Client: The target is EscU from Escherichia coli. Where does the minibinder sit on it?

Target sequence: GSHMASMSKDEVKREAKDTDGNPEIKGERRRLHSEIQSGSLANNIKKSTVIVKAPTHIAICLYYKLGETPLPLVIETGKDAKALQIIKLAELYDIPVIEDIPLARSLYKNIHKGQYITEDFFEPVAQLIRIAIDLDY

Starting binder: QTAFAELMAELQEIAEEKGLTEDEMPELLYELFLENGRKLIRRARRRGGGGSEEEAEEVERALRRRR

Backbone model:
């Protein structure tokens, strides 16, 4: 009998496909659903002032609000898959996203989530904000 | 409205008060970062902040030594 073979990995794959259809969609749907329901990632991206990225590898979300934060604050960081999720959410919320590979890498290495930028980053971050102005955000 | 738009509106008000142009925005931001960082250090060093001495030391290290 091939009944056991037909109920093996191929039958499981067909059931998963029938339920979700595309394997990529099934895996992404579970992860995206969890992150969206957490609210922490989505809320942090939504409140971000500007995001700096190194394409496909790094995204750094900065929050700066006069009277509330004394310096720009790194409220979210991401690498690889998380960086892509951050950029997708940024597009949804119309958050400025500026490419600056050296700055993104240096921020990722030196400033942890929840920390203010250090003085070495004052000028490049000020210029980052100027670039967002010039792009008419 | 976005957080960026809110920041720009506030920066425009400051720039108008100081007679600054848009080209001077990066310098304005740099000075704001320095001023606010120094204020944060002074507040954290007051006795009323529990774990704020550690924050003050972090910010002070972040700010370059003044000349």
């Amino acid at each position: 009998g091939s009944h056991m073979a037909s109920m093996s990995k191929d039958e499981v794959k067909r059931e998963a496909k029938d339920t979700d259809g595309n394997p990529e969609i099934k895996g992404e749907r579970r992860r995206l659903h969890s992150e969206i329901q957490s609210g922490s990632l989505a809320n942090n991206i939504k409140k971000s002032t500007v995001i700096v990225k190194a394409p496909t590898h790094i995204a750094i979300c900065l929050y700066y609000k006069l009277g509330e934060t004394p310096l720009p604050l790194v409220i979210e960081t991401g690498k690889d898959a998380k960086a892509l999720q951050i950029i997708k959410l940024a597009e949804l919320y119309d958050i400025p996203v500026i490419e600056d590979i050296p700055l993104a890498r240096s921020l990722y290495k030196n400033i942890h989530k929840g920390q203010y930028i250090t003085e070495d980053f004052f000028e490049p971050v000020a210029q980052l904000i100027r670039i967002a102005i010039d792009l008419d955000y | 409205q976005t957080a960026f738009a809110e920041l720009m509106a506030e920066l425009q008000e400051i720039a108008e008060e100081k007679g600054l142009t848009e080209d001077e925005m990066p310098e304005l931001l740099y000075e704001l970062f320095l001023e606010n960082g120094r204020k944060l250090i002074r507040r954290a060093r007051r006795r009323g902040g529990g774990g704020s001495e550690e924050e003050a030391e972090e910010v002070e290290r972040a700010l370059r030594r003044r000349r």

Consultant: Its first two helices cover a largely hydrophobic surface that includes target Y64, L66, F122, A126, I129 and I133, bordered by the charged E123 and R130. Its third helix lies near target Y116 and E119. All the structures and outcomes here are computed, with no experiment behind them.

Client: Suppose L32M and L40I go into the binder. What happens to binding?

Consultant: Little change is predicted, so the starting design stays. Binder M32 rests against target L66, which leucine only grazes, and position 40 keeps its contact with target P70. Both side chains remain hydrophobic, which may be why they are tolerated.

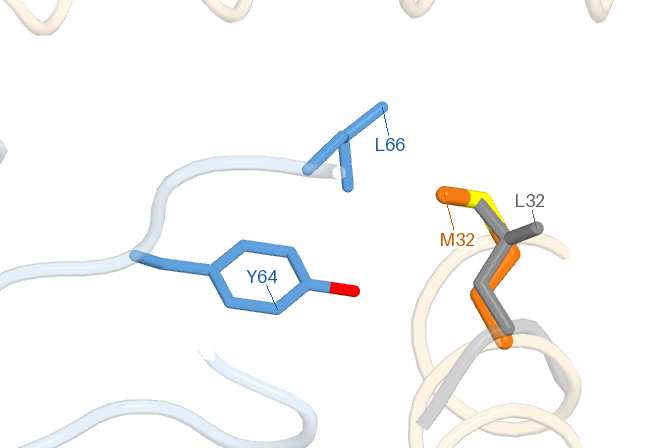
L32M beside target Y64 and L66, with the old side chain gray, the new one orange and target residues blue. In every panel, a dashed line is a polar contact in that particular model; some don't hold up in repeat predictions, and the text doesn't count them.

Client: Is the binder improved by P26R and L40M?

Consultant: It appears not; predicted binding worsens. Binder P26 lies against target Q127 and R130. Arginine there makes a salt bridge to target E123 but brings positive charge close to R130, a possible penalty. Binder M40 still meets target P70, while binder F33 loses target L71.

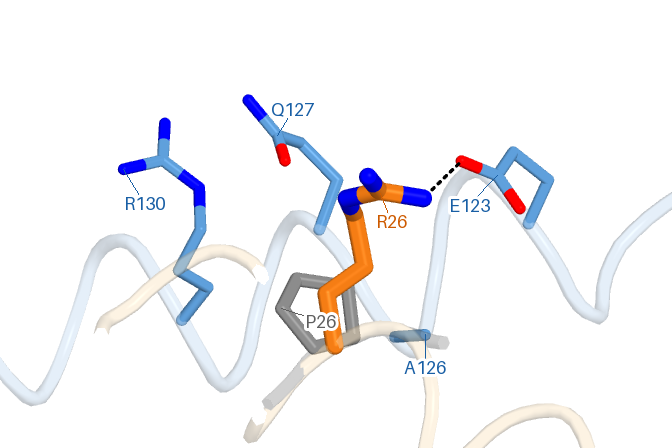
P26R among target E123, A126, Q127 and R130.

Client: Does the variant with A3S and L29F enhance binding?

Consultant: Yes, in the prediction, and it becomes the best design so far. Binder A3 only brushes target T49, whereas serine's hydroxyl hydrogen-bonds to it. Binder F29 keeps leucine's contacts with target A126 and I129 and adds Y64 and I133, suggesting that the ring fills this hydrophobic patch more fully. The binder also sits differently, and neither mutation can take sole credit.

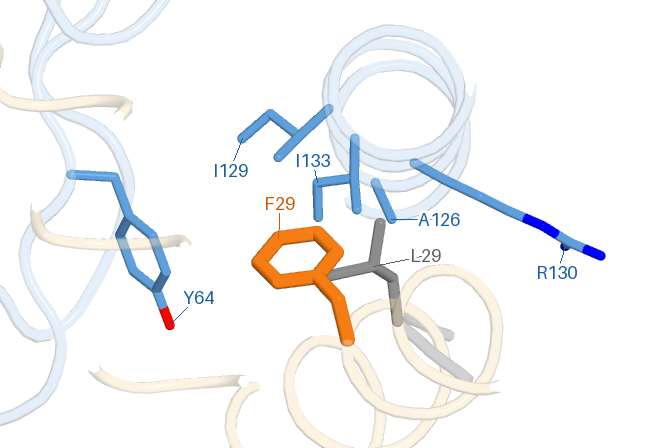
L29F with target Y64, A126, I129 and I133.

Client: With T2K and E27W, is binding tightened or loosened?

Consultant: Greatly loosened, by the look of the model. Beforehand, binder T2 touches target I95 and binder E27 pairs with target R130. Tryptophan cannot make that salt bridge, which may contribute, but the variant has no reliable placement to inspect.

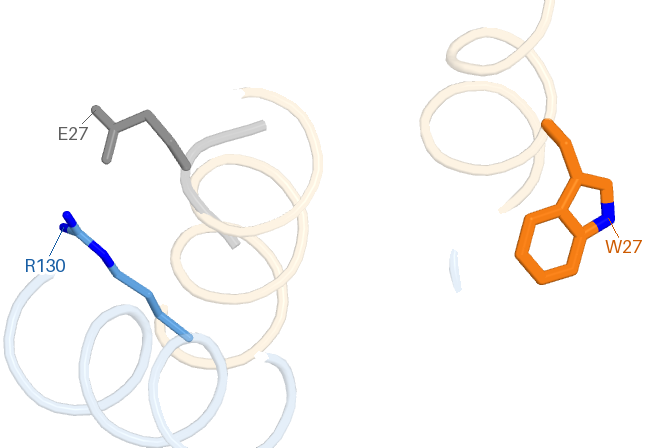
E27W with target R130.

Client: L7V with F29H: keep or toss?

Consultant: Toss; predicted binding falls sharply, and the binder's position becomes uncertain. In the best design so far, L7 leans on target L66 and F29 occupies the patch around target I129. Valine is shorter and histidine more polar, so either could undermine that hydrophobic contact.

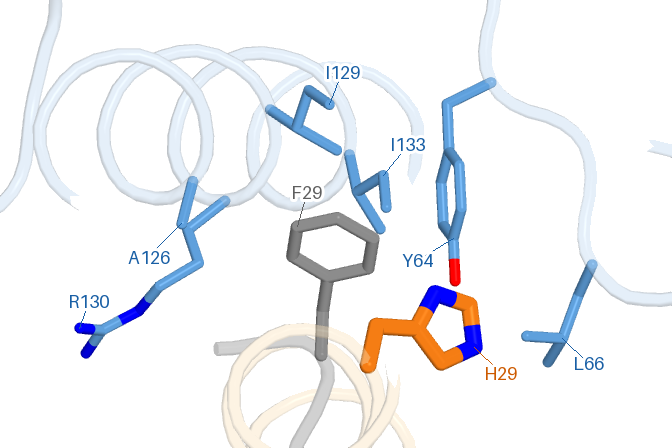
F29H with target Y64, L66, A126, I129 and I133.

Client: Suppose the binder carries Y30L and F33Y. What then?

Consultant: Binding is expected to weaken greatly, with no dependable complex emerging. Binder Y30 hydrogen-bonds to target E123 and lies along A126, Q127 and R130; leucine cannot supply that bond. Binder F33 nestles among target Y64, P72, F122 and A126, where an added hydroxyl might be hard to accommodate.

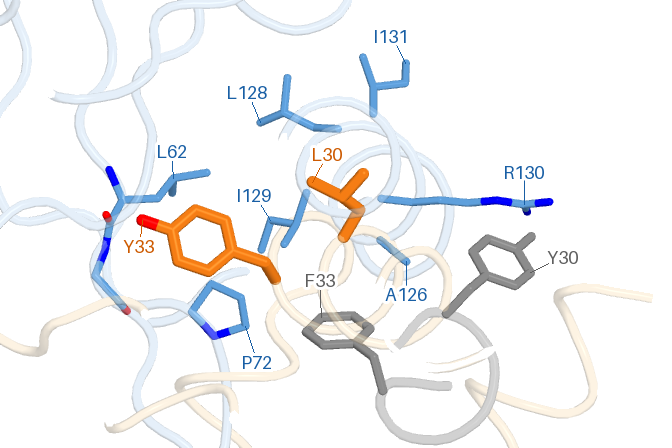
Y30L and F33Y with target residues including P72, A126, I129 and R130.

Client: Is the binder improved by N36V and A62V?

Consultant: It appears not; computed binding is much worse. Binder N36 and A62 only skim target P70 and Y116, respectively, and neither valine holds a contact. The binder shifts, losing S3's packing on target T49, Y30's hydrogen bond to target E123 and L40's contact with target L71. Valine's poor fit in helices might be responsible.

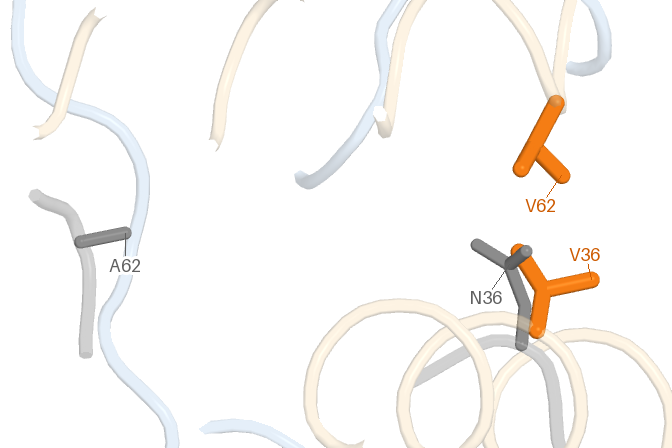
A62V and N36V, with no target residue near enough to draw.

Client: Does the S3F and E10R variant enhance binding?

Consultant: No, it greatly reduces predicted binding. Phenylalanine removes the hydroxyl that binder S3 offers target T49 and adds considerable bulk. Arginine reverses the charge of binder E10, which rests on target L66. Either could be harmful, but the new arrangement is too uncertain to tell.

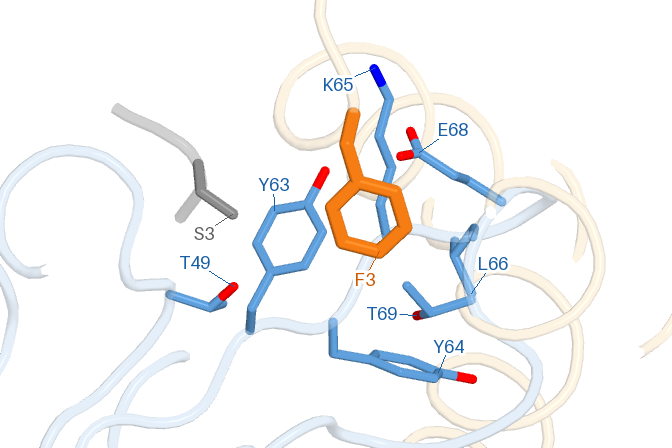
S3F with target residues including T49, Y63, Y64 and L66.

Client: With S3A and E22P, is binding tighter or looser?

Consultant: Much looser, as modelled. Alanine gives up the hydrogen bond to target T49. Binder E22 has no lasting contact, and proline merely grazes target R130. The third helix regains its starting contacts around target Y116 and E119, but binder L34 loses target A126, and binder I41 loses target E119 and F122. This fits a useful role for serine, though proline could also be to blame.

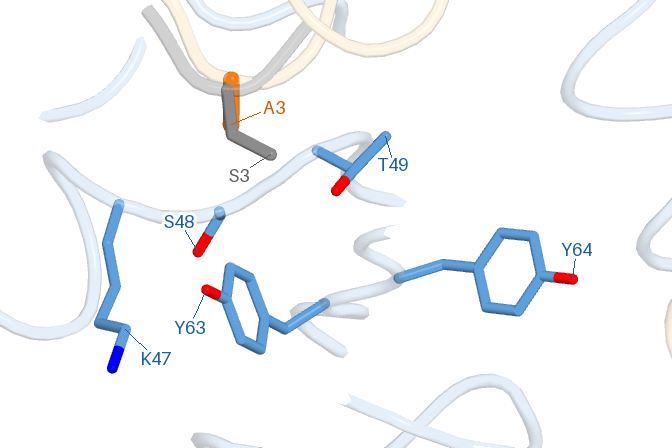
S3A near target K47, S48 and T49.

Client: M8K with R67H: keep or toss?

Consultant: Keep; predicted binding improves, and both join A3S and L29F in the best design so far. Binder M8 lies against target I133, whereas lysine forms a salt bridge with target D136 and a hydrogen bond to the backbone of Y137. Binder Y30 also gains packing against target E123. Position 67 holds no contact either way, so lysine is the more visible explanation, although its effect is not isolated.

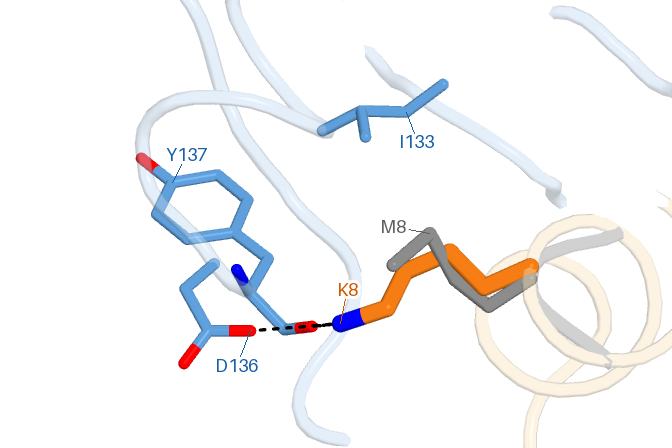
M8K beside target I133, D136 and Y137.

Client: Suppose F33R and R66M are introduced. How does binding respond?

Consultant: It is predicted to weaken severely, leaving no trustworthy bound structure. Binder R66 has no regular partner, but F33 sits among target M4, Y64, P72, F122 and A126. Putting a charge into those hydrophobic surroundings is the likelier problem.

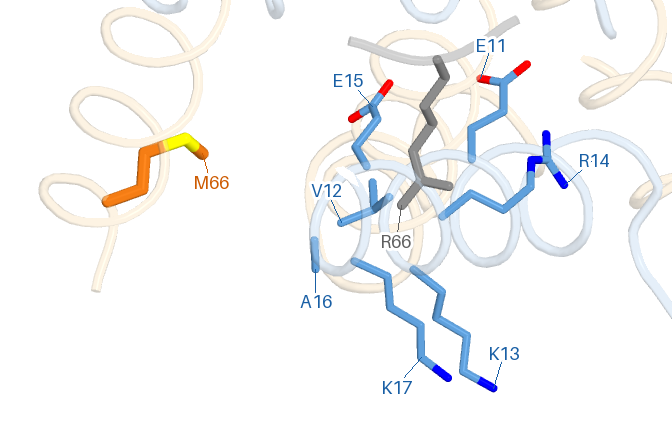
R66M with the target stretch from E11 to K17.

Client: Do K39R and L40D improve the binder?

Consultant: Apparently not; modelled binding is far worse. Position 39 stays off the target. Binder L40 rests on target L71, while aspartate meets target P70 and forms a salt bridge with target R29. A new ion pair may be poor compensation for a hydrophobic contact here.

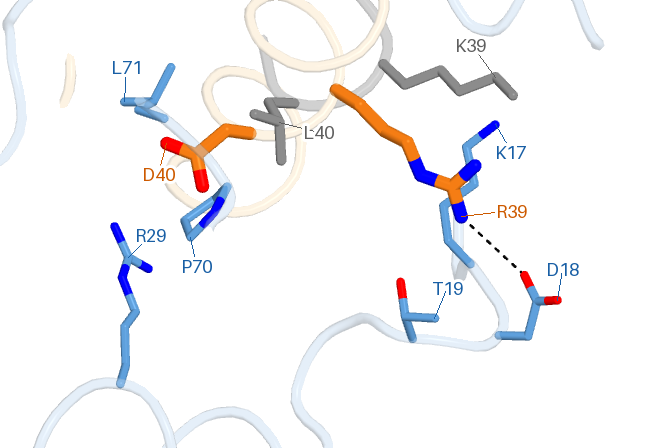
L40D and K39R with target residues including R29, P70 and L71.

Client: Do R47I and H67R tighten or loosen binding?

Consultant: They loosen it markedly in the prediction. Neither position keeps a target contact before or after, so local contacts don't explain it. As the binder shifts, its L7, E10 and L34 lose target Y64, L66 and E123, respectively. Since this variant undoes R67H, it also cautions against dismissing that histidine.

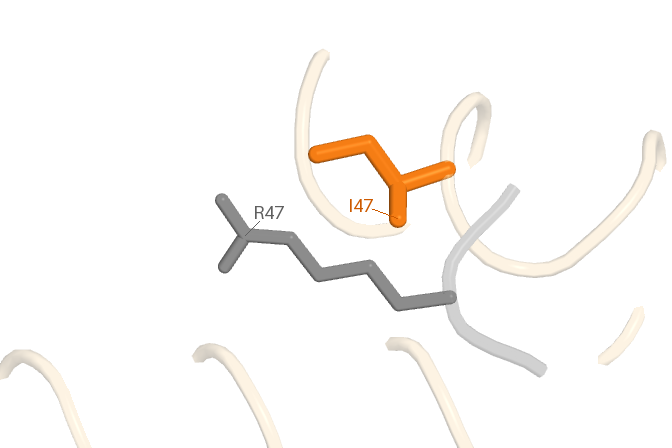
R47I, with no target residue within drawing distance.

Client: Does the E17L and P26F variant enhance binding?

Consultant: No, computed binding declines. Binder E17 only brushes target G1, and leucine holds no contact. Binder P26 fits against target R130, I133 and D134, while phenylalanine meets A126 and R130 with the binder differently placed. Together with the P26R variant, this suggests a preference for a compact residue, though each carries a second mutation.

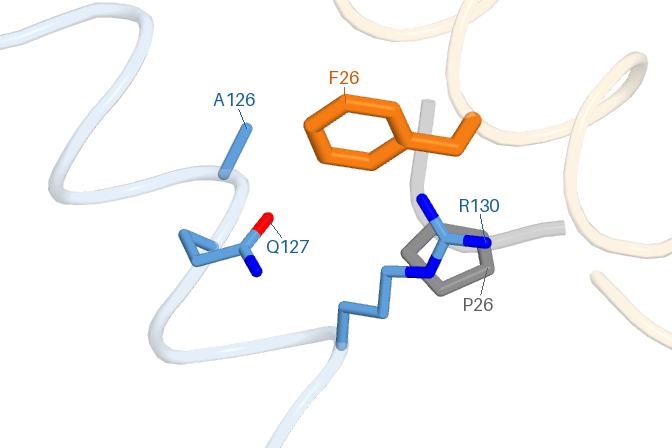
P26F beside target A126, Q127 and R130.

Client: L32Q with A56Y: keep or toss?

Consultant: Either; predicted binding is about the same, so neither is carried forward. Glutamine loses leucine's contact with target M4, while tyrosine reaches target L71, which alanine does not. The loss and gain may cancel, or both may be minor.

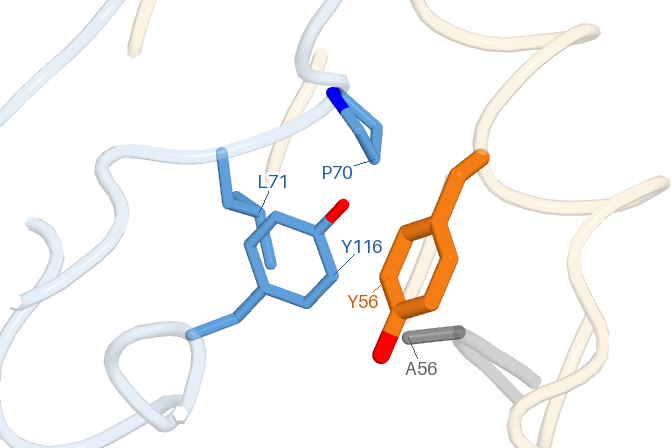
A56Y with target P70, L71 and Y116.

Client: Suppose the mutations are R47E and S52A. What happens?

Consultant: Little change is expected, and the best design so far stands. Neither position engages the target steadily, before or after. Binder R47 therefore seems replaceable, so losing that arginine is unlikely by itself to explain the R47I variant.

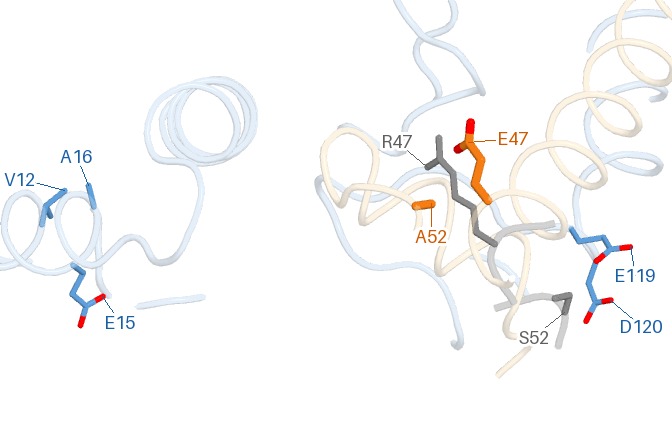
R47E and S52A with target V12, E15, A16, E119 and D120.

Client: Is the binder improved by E55D and R65K?

Consultant: It appears not; predicted binding hardly changes, and the pair is left out. Both mutations preserve charge. Position 55 remains off the interface, and position 65 loses only a glancing touch on target I25.

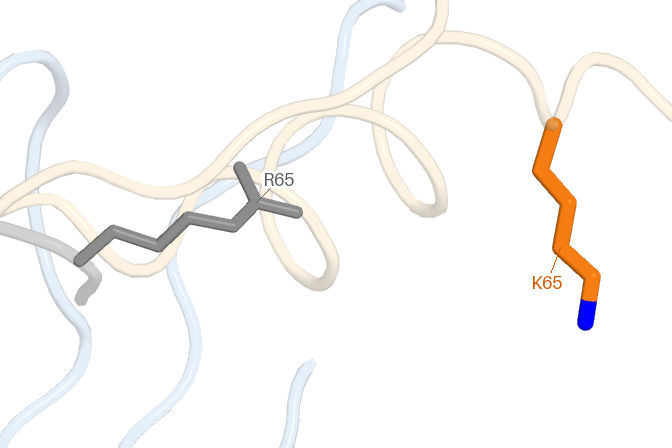
R65K, with no target residue close enough to show.

Client: Does the E27D and R64Q variant enhance binding?

Consultant: No, modelled binding is essentially unaltered, so neither is adopted. Binder D27 makes a salt bridge with target R130, which E27 only grazes in the best design so far. Position 64 has no stable contact either way. The bridge may gain little because water competes for both charges.

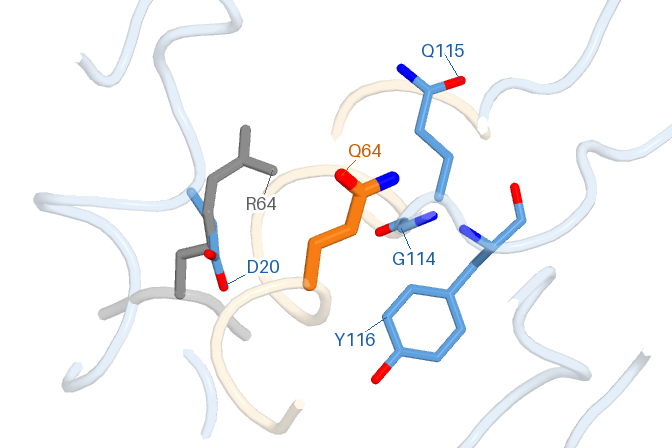
R64Q with target D20, G114, Q115 and Y116.

Client: Which design is best overall?

Consultant: The one carrying A3S, M8K, L29F and R67H. It is predicted to bind far better than the starting design, with a confidently modelled interface.

Final binder: QTSFAELKAELQEIAEEKGLTEDEMPELFYELFLENGRKLIRRARRRGGGGSEEEAEEVERALRRRH

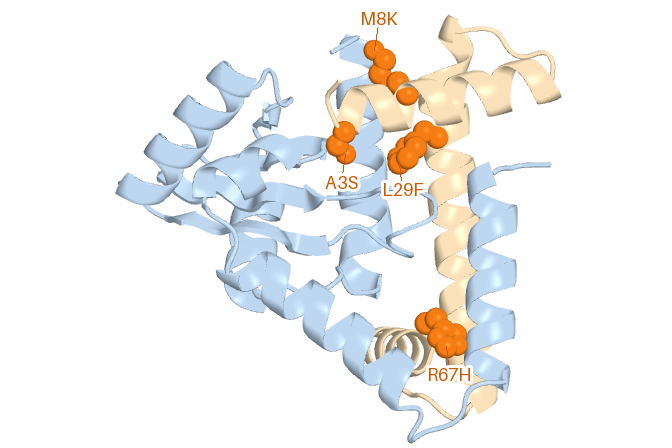
The whole final complex, with the target pale blue, the binder pale orange and side chains that differ from the start as orange spheres.

Client: What does this target want from a binder?

Consultant: The predictions favor an aromatic center on the second helix: F29 against target Y64, I129 and I133, F33 against target P72 and F122, and Y30 hydrogen-bonding to target E123. Around it, they favor compact P26 and hydrophobic side chains at 7 and 40, facing target L66 and L71. On the first helix, they favor a small hydrogen-bonding residue at 3 for target T49 and lysine at 8 for target D136.

Because the mutations come in pairs, these individual preferences remain inferences. The predictions argue against polar or charged replacements at 29, 33 and 40, bulky residues at 3 and 26, and assuming that an extra salt bridge helps or that a position outside the interface is safe to change.